The target is a STAS domain-containing protein from Tumebacillus: MLQYRLDVDTNRIYGERAEEILSSQHTHSLERLLPLTKPGFTVLIDLSKLNPEHLTLLTDNHPILLDYGVKRCAYLSSDYGTLGVLMKELRKRVAPPVERGYFTRRHDALRFLIEEKVEYAQ

The starting design is a 91-residue minibinder: MEKKFVTQKEILKILKLINPETGKEFEERVEKTGLKGKKKKLVNPRDIAGFILFEIAEKDPDMTDEEIDKFMKFIEENLEEMEKILEEIRQ

Backbone model:
């Protein structure tokens, strides 16, 4: 199960698998956090502990992120195959203007979320 | 070691050196999408190749999942050779 938290100072939602720290009362914690965000918020999802079957939950939540004005989403996994599966599923949805990035390193994912634009080396 | 960001030109050259046919196919997909103006500060050739692949896949509705998997497999199977060639072309 994915658990979400909001960092109000950075206006960023973090999602990750949490086994023993789940709130048993909130199966949709993302929906509780989104009203607390400001437009232009960013999202970082750590897939490292996710079961591949749980990737569909991420695709189902994408439209609600758009409704609240998400700016960028970063997906993190050390497993390149997992990133590929997620990317293939997400591109099949209605293509919104949200900038998405897929990273194997947390530092790169965070840099993507805070930078004004994505650049590759010249 | 001082790390330099890997360029799109370097990655395309590397992939063609590893496999001229598959590397050329990848380059043609990049050219079809017109991927420009987005730059990513990455020093790892795998990360840049993966980034470019995912960018073109999200922009090209004609690119099939099977074609994406082909390029993903190509990249993943050749990680060490990509690093080796990167150092060679920078000498």
């Amino acid at each position: 199960m994915l658990q979400y938290r909001l960092d109000v100072d950075t206006n960023r939602i973090y999602g990750e698998r949490a086994e023993e720290i789940l709130s048993s009362q909130h199966t949709h914690s993302l929906e509780r956090l989104l009203p607390l965000t400001k437009p232009g918020f960013t999202v970082l999802i750590d897939l490292s502990k996710l079961n591949p079957e749980h990737l569909t939950l991420l695709t189902d939540n994408h439209p609600i992120l758009l409704d609240y004005g998400v700016k960028r989403c970063a997906y993190l996994s050390s497993d390149y195959g997992t990133l590929g599966v997620l990317m293939k599923e997400l591109r099949k949805r209605v293509a919104p203007p949200v900038e998405r990035g897929y990273f194997t390193r947390r530092h790169d994912a965070l840099r993507f979320l805070i930078e004004e634009k994505v650049e590759y080396a010249q | 070691m001082e790390k330099k960001f890997v360029t799109q030109k370097e990655i395309l050259k590397i992939l063609k050196l590893i496999n001229p046919e598959t590397g050329k196919e990848f380059e043609e997909r990049v050219e079809k999408t017109g991927l420009k103006g987005k730059k990513k500060k990455l020093v790892n050739p795998r990360d840049i190749a993966g980034f470019i692949l995912f960018e073109i896949a999200e922009k090209d509705p004609d690119m099939t999942d099977e074609e994406i998997d082909k390029f993903m497999k190509f990249i993943e199977e050749n990680l060490e050779e990509m690093e080796k060639i990167l150092e060679e072309i920078r000498q």

On the target, Y80, L83, G84, M87 and Y102 form a largely hydrophobic patch, with basic K88, R91, K92 and R100 nearby. The site continues along F103, T104 and R105 to a helix bearing H107, D108 and R111. The binder covers it mainly with helices 3 and 4 and the loop preceding helix 3.

All structures and binding effects here are inferred by computation, not measured. Each mutant is built on and compared with the baseline, the best design so far.

## Mutant 1: N44->S + F54->L

Binder loop residue N44 grazes target R105, while F54, on helix 3, lies against target Y80, L83, G84, M87 and Y102. The modelled interaction gets much weaker, and no reliable pose emerges. Losing the ring is the likelier cause, though the two substitutions are not separated.

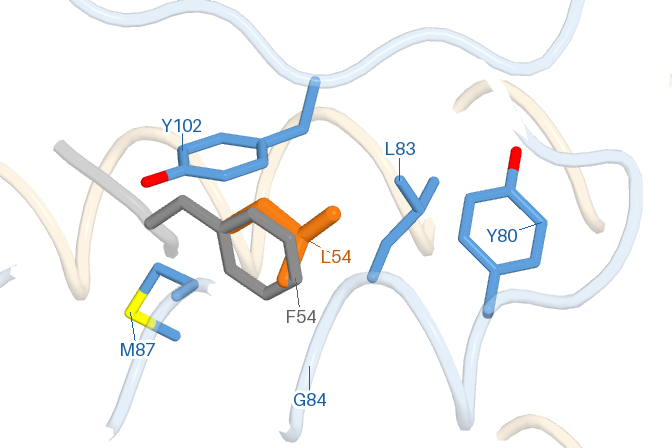
Binder F54->L, with the old side chain gray, the new one orange, and target Y80, L83, G84, M87 and Y102 blue. In every panel, a dashed line is a polar contact in that particular model; a bond that most other predictions lack is treated as absent in the text.

## Mutant 2: R46->V + A57->V

On binder helix 3, R46 leans on target Y80, and A57 touches target M87 while its backbone hydrogen-bonds to R91. This pair comes out behind in the prediction. V46 hardly reaches Y80, V57 rests against M87 and R91, and the binder shifts, losing the salt bridges from its D47 to target R105 and its D65 to target R91. Either valine could be responsible.

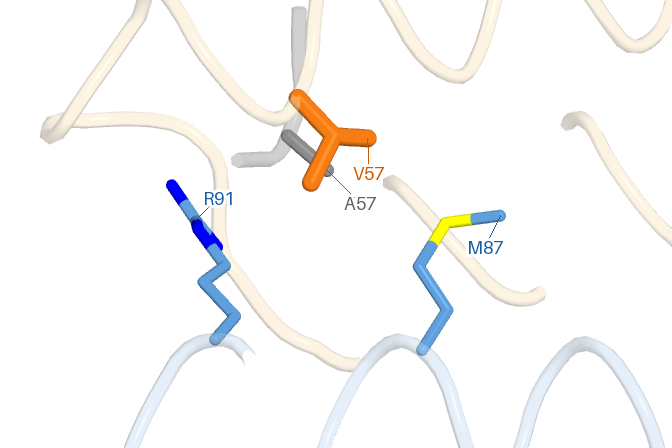
Binder A57->V beside target M87 and R91.

## Mutant 3: R46->Y

Now binder R46, which contacts target Y80, changes alone. By the model, the mutant is less likely to bind. Tyrosine keeps the Y80 contact and adds a backbone hydrogen bond to it, but binder D47 again loses its salt bridge to target R105. Arginine may help position its neighbours.

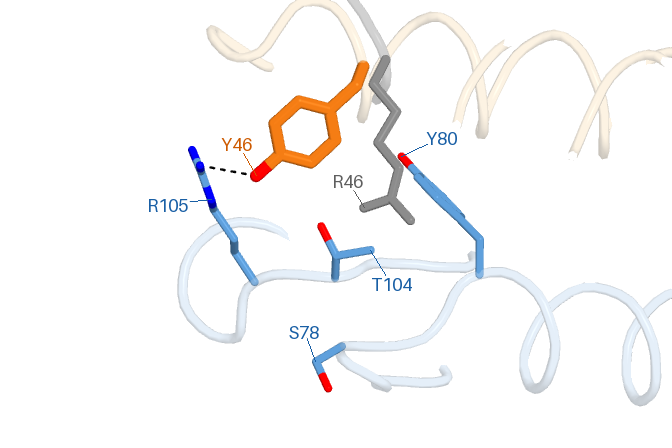
Binder R46->Y among target S78, Y80, T104 and R105.

## Mutant 4: F54->V + A57->D

Binder F54 covers the hydrophobic patch, and A57, a turn later, meets target M87 and R91. The prediction puts this mutant far behind, without a dependable pose. Valine probably leaves the patch underfilled, and aspartate would bring charge against M87; either could be enough.

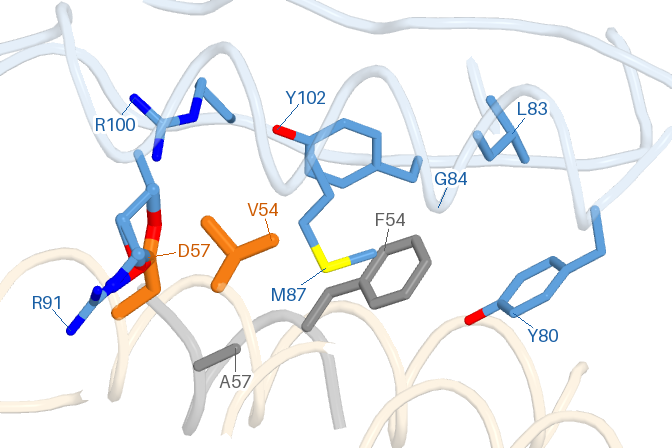
Binder F54->V + A57->D with target residues including Y80, M87, R91 and Y102.

## Mutant 5: L17->K

L17, on binder helix 1, has no lasting contact with the target. The modelled interaction is essentially unchanged. Lysine makes no lasting contact either, which probably explains the indifference, and the starting design remains the baseline.

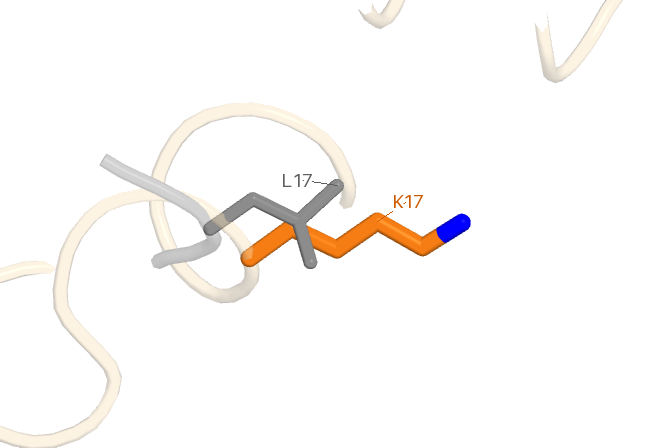
Binder L17->K, with no target residue near enough to draw.

## Mutant 6: A57->Q + D65->S

Binder A57 sits against target M87, while D65, on helix 4, touches target K88 and forms salt bridges with R91 and K92. Binding becomes far less likely by the model, which finds no convincing placement. Serine cannot replace the charge pairing, and glutamine may crowd the space alanine occupies.

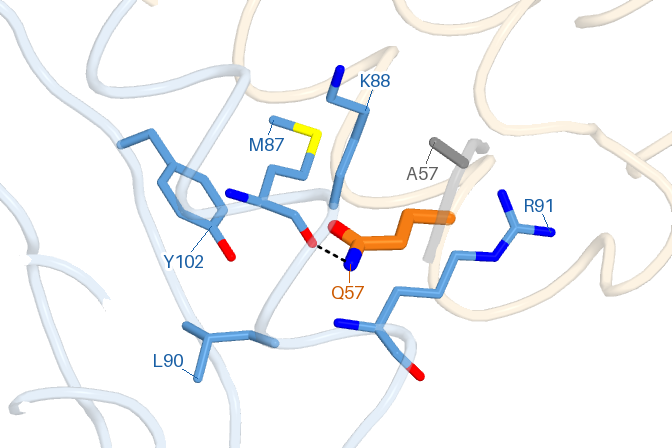
Binder A57->Q near target M87, K88, L90, R91 and Y102.

## Mutant 7: K39->F + I68->E

Binder loop residue K39 only brushes target E119, whereas I68, on helix 4, nestles against target M87, K88 and R91. The modelled interaction weakens sharply, leaving the pose uncertain. I suspect the cost of burying glutamate beside methionine, although the phenylalanine may contribute.

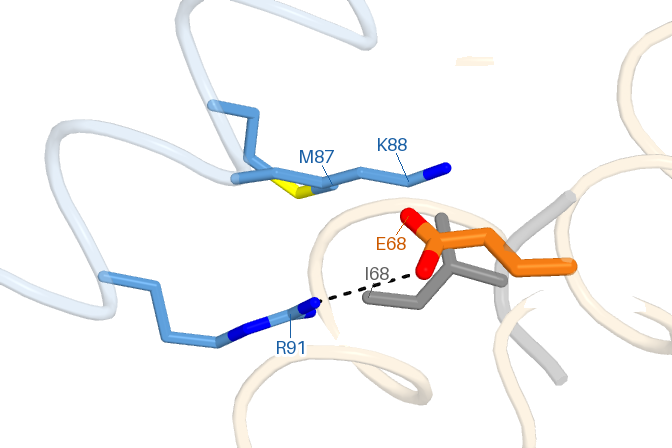
Binder I68->E facing target M87, K88 and R91.

## Mutant 8: V6->I + D65->G

V6, in a binder loop, has no consistent target partner; binder D65 pairs with target R91 and K92. This mutant falls far behind in the prediction and has no trustworthy pose. Glycine seems the likelier culprit, since it removes the charge and tends to destabilize helices.

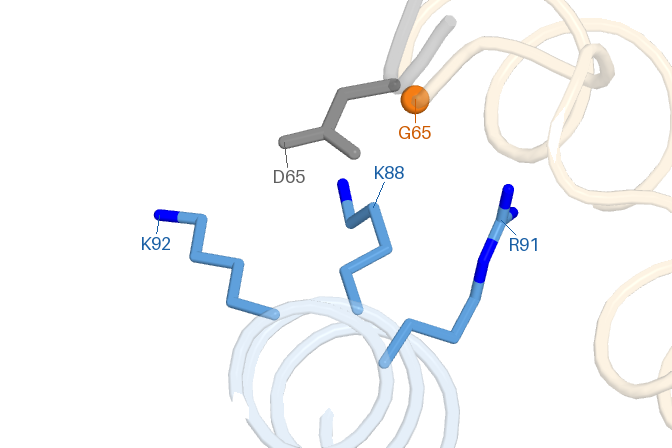
Binder D65->G opposite target K88, R91 and K92.

## Mutant 9: I48->A

I48 lies on binder helix 3 but makes no steady contact with the target. The modelled interaction gets stronger, and A48 enters the baseline. Alanine makes no steady contact either, yet binder K41 gains a salt bridge to target E115, and binder D47 a hydrogen bond to target Y80. The effect looks indirect, perhaps through the helix and preceding loop settling differently.

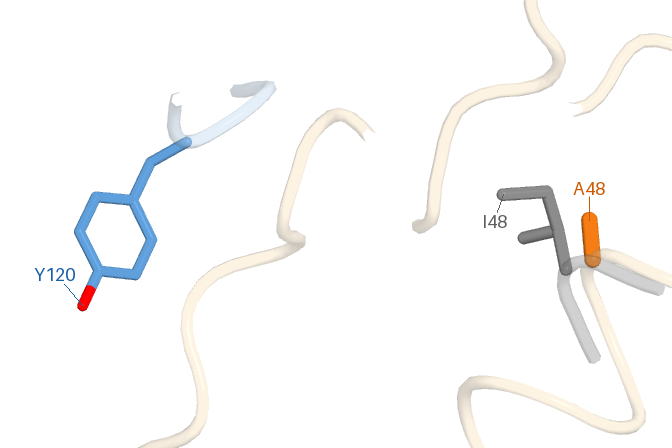
Binder I48->A with target Y120.

## Mutant 10: F54->E

In this baseline, binder F54 rests on target L83, G84, M87 and Y102. With glutamate there, the design is much less likely to bind, by the model, and cannot be placed reliably. This isolates position 54: a carboxylate is presumably a poor substitute for a ring on so nonpolar a surface.

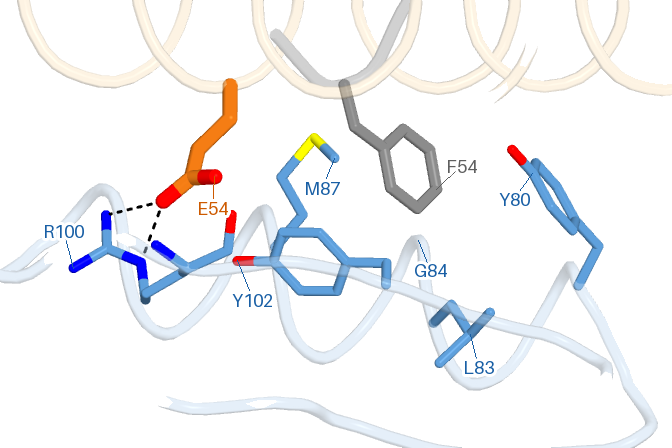
Binder F54->E amid target Y80, L83, G84, M87, R100 and Y102.

## Mutant 11: D65->Y

Binder D65, facing the target's cluster of K88, R91 and K92, now changes alone. The result is a far weaker modelled interaction with no clear pose. Tyrosine offers bulk and a hydroxyl but no negative charge, so lost salt bridges would explain this mutant as well as those carrying serine or glycine here.

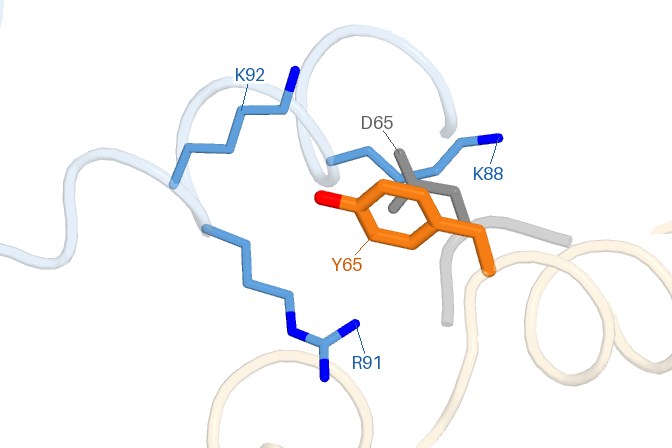
Binder D65->Y beside target K88, R91 and K92.

## Mutant 12: T7->W + F54->L

Binder loop residue T7 has no regular target contact, and F54 occupies the hydrophobic patch. The pair trails the baseline badly in the prediction, with no credible pose. Both mutants containing L54 fare alike, suggesting that leucine cannot stand in for the ring, though neither tests it alone.

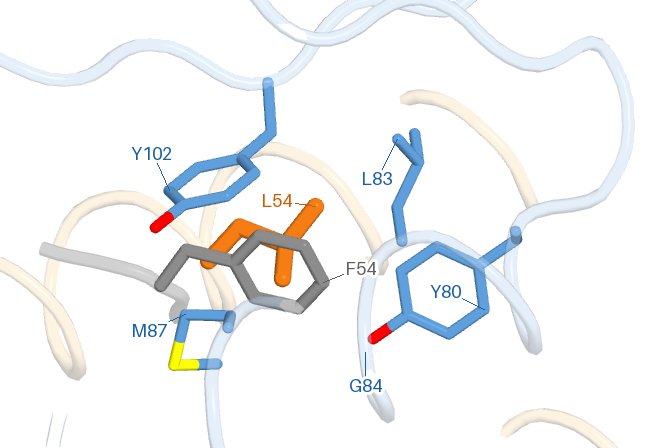
Binder F54->L against target Y80, L83, G84, M87 and Y102.

## Mutant 13: I68->N

Binder I68 contacts target M87 and K88 in the current baseline. The model makes binding far less likely and leaves the placement unresolved. Asparagine is smaller and polar, so the position probably needs a hydrophobic side chain against methionine and the lysine's aliphatic stem. That would also fit the earlier glutamate.

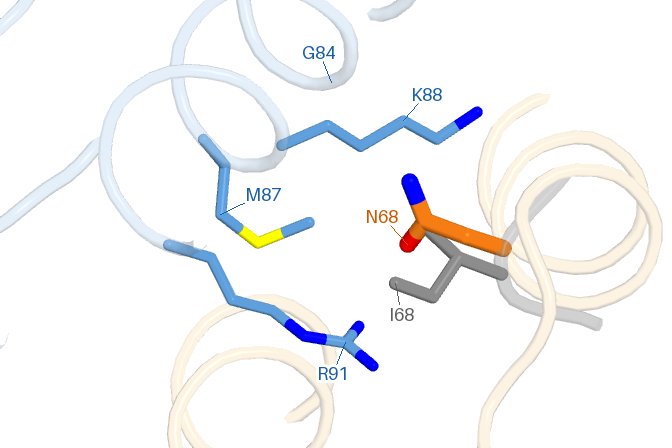
Binder I68->N near target G84, M87, K88 and R91.

## Mutant 14: N44->D

Binder N44, just before helix 3, makes only glancing contact with target R105. Aspartate comes out ahead in the prediction and joins A48 in the baseline. It settles against R105 and forms a backbone hydrogen bond with target D108, despite their like charges.

Binder F5, K40 and L42 gain contacts with target R111, E99 and F103, respectively, while a few others go, including binder F54 with target L83. Attraction to R105 plausibly draws the loop in.

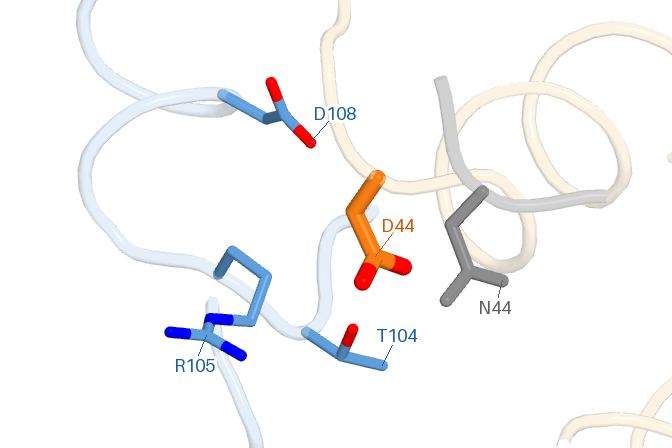
Binder N44->D alongside target T104, R105 and D108.

## Mutant 15: F54->M

Binder F54 now touches target Y80, M87 and Y102. The modelled interaction gets much weaker, although a pose survives. Methionine reaches M87 and Y102 but loses Y80, and a new contact between binder I68 and target R91 does not compensate. Hydrophobicity alone seems insufficient without the broad, flat ring.

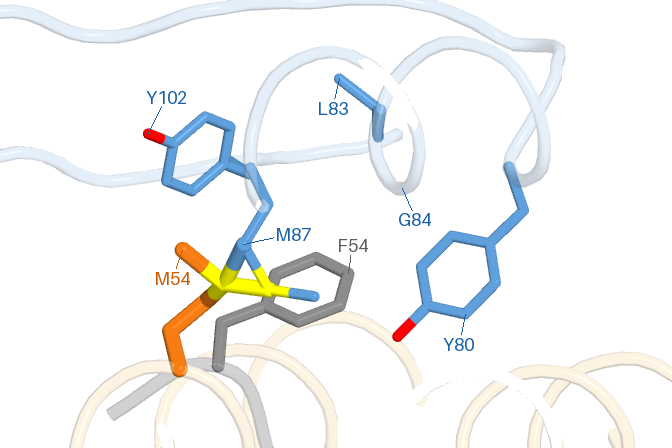
Binder F54->M with target Y80, L83, G84, M87 and Y102.

## Mutant 16: K9->E + K40->Q

K9, on binder helix 1, has no persistent target contact, while binder loop residue K40 forms a salt bridge with target E99. By the model this mutant is more likely to bind, and both substitutions pass into the baseline. Neither new residue holds a target contact, and binder I75 leaves target Y80, so contacts do not explain the gain. A less positive binder may suit this basic site.

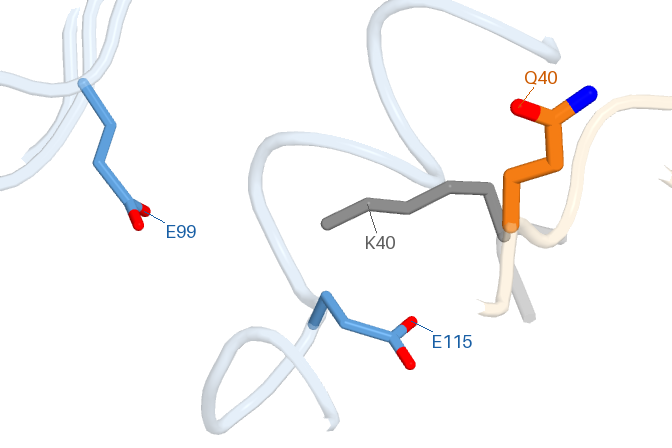
Binder K40->Q with target E99 and E115.

## Mutant 17: K3->R + L42->Y

Both are binder loop positions: K3 has no stable target partner, and L42 tucks against target F103 and D108. The prediction places the mutant far behind. Neither new residue engages the target, and binder V43 loses target H107 and D108, while binder F5 loses target R111. Despite some new helix 3 contacts, the bulkier tyrosine probably does the damage by dislodging the loop, though it is not tested alone.

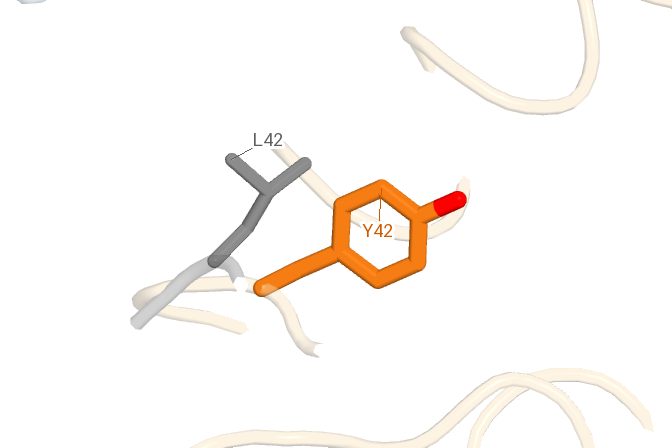
Binder L42->Y, with the old binder overlaid on the new pose and no target residue near enough to draw.

## Mutant 18: G50->I + D65->R

G50, on binder helix 3, skims target Y80, and binder D65 pairs with target R91 and K92. The modelled interaction becomes far weaker. I50 presses on Y80 and R65 finds a salt bridge with target E89, but the arginine also sits near target K88 and K92. Binder V43 and D44 lose their backbone hydrogen bonds to target D108. Charge repulsion is a likely cause, possibly with crowding at position 50.

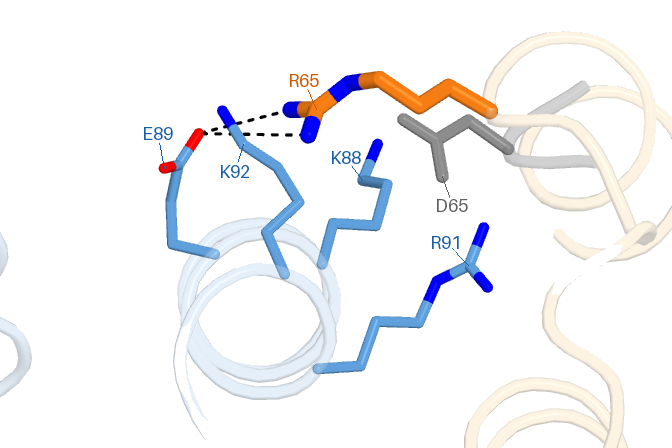
Binder D65->R among target K88, E89, R91 and K92.

## What the target wants from a binder

The best design carries K9->E + K40->Q + N44->D + I48->A and comes out far ahead of the start in the prediction, with a confidently modelled interface.

Its sequence is: MEKKFVTQEEILKILKLINPETGKEFEERVEKTGLKGKKQKLVDPRDAAGFILFEIAEKDPDMTDEEIDKFMKFIEENLEEMEKILEEIRQ

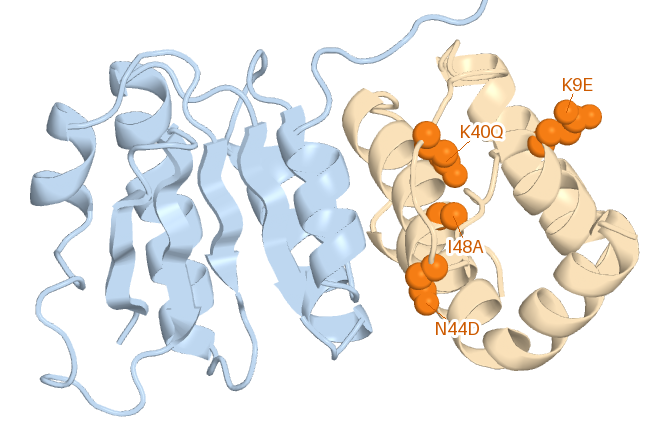
The final complex, with the target pale blue, the binder pale orange and side chains that differ from the start as orange spheres.

The predictions favor keeping three binder anchors, each supported by a single substitution. Position 54 wants phenylalanine across target Y80, M87 and Y102; position 68 wants a hydrophobic side chain such as isoleucine against target M87; and position 65 wants aspartate facing target R91 and K92. Binder E58 and D69 extend the charge pairing to target R100 and K88, respectively, although neither is varied.

Toward the other end of the site, the model favors binder D44 beside target R105, R46 against target Y80, and a small alanine at 48, apparently acting indirectly. Paired substitutions give more tentative support for keeping binder L42 against target F103, leaving positions 50 and 57 small, and trimming peripheral positive charge.

The changes to avoid, by these predictions, are removing the ring at 54, putting a polar side chain at 68, and neutralizing or reversing the charge at 65. The predicted gains all come from outside those anchors, with the three left intact.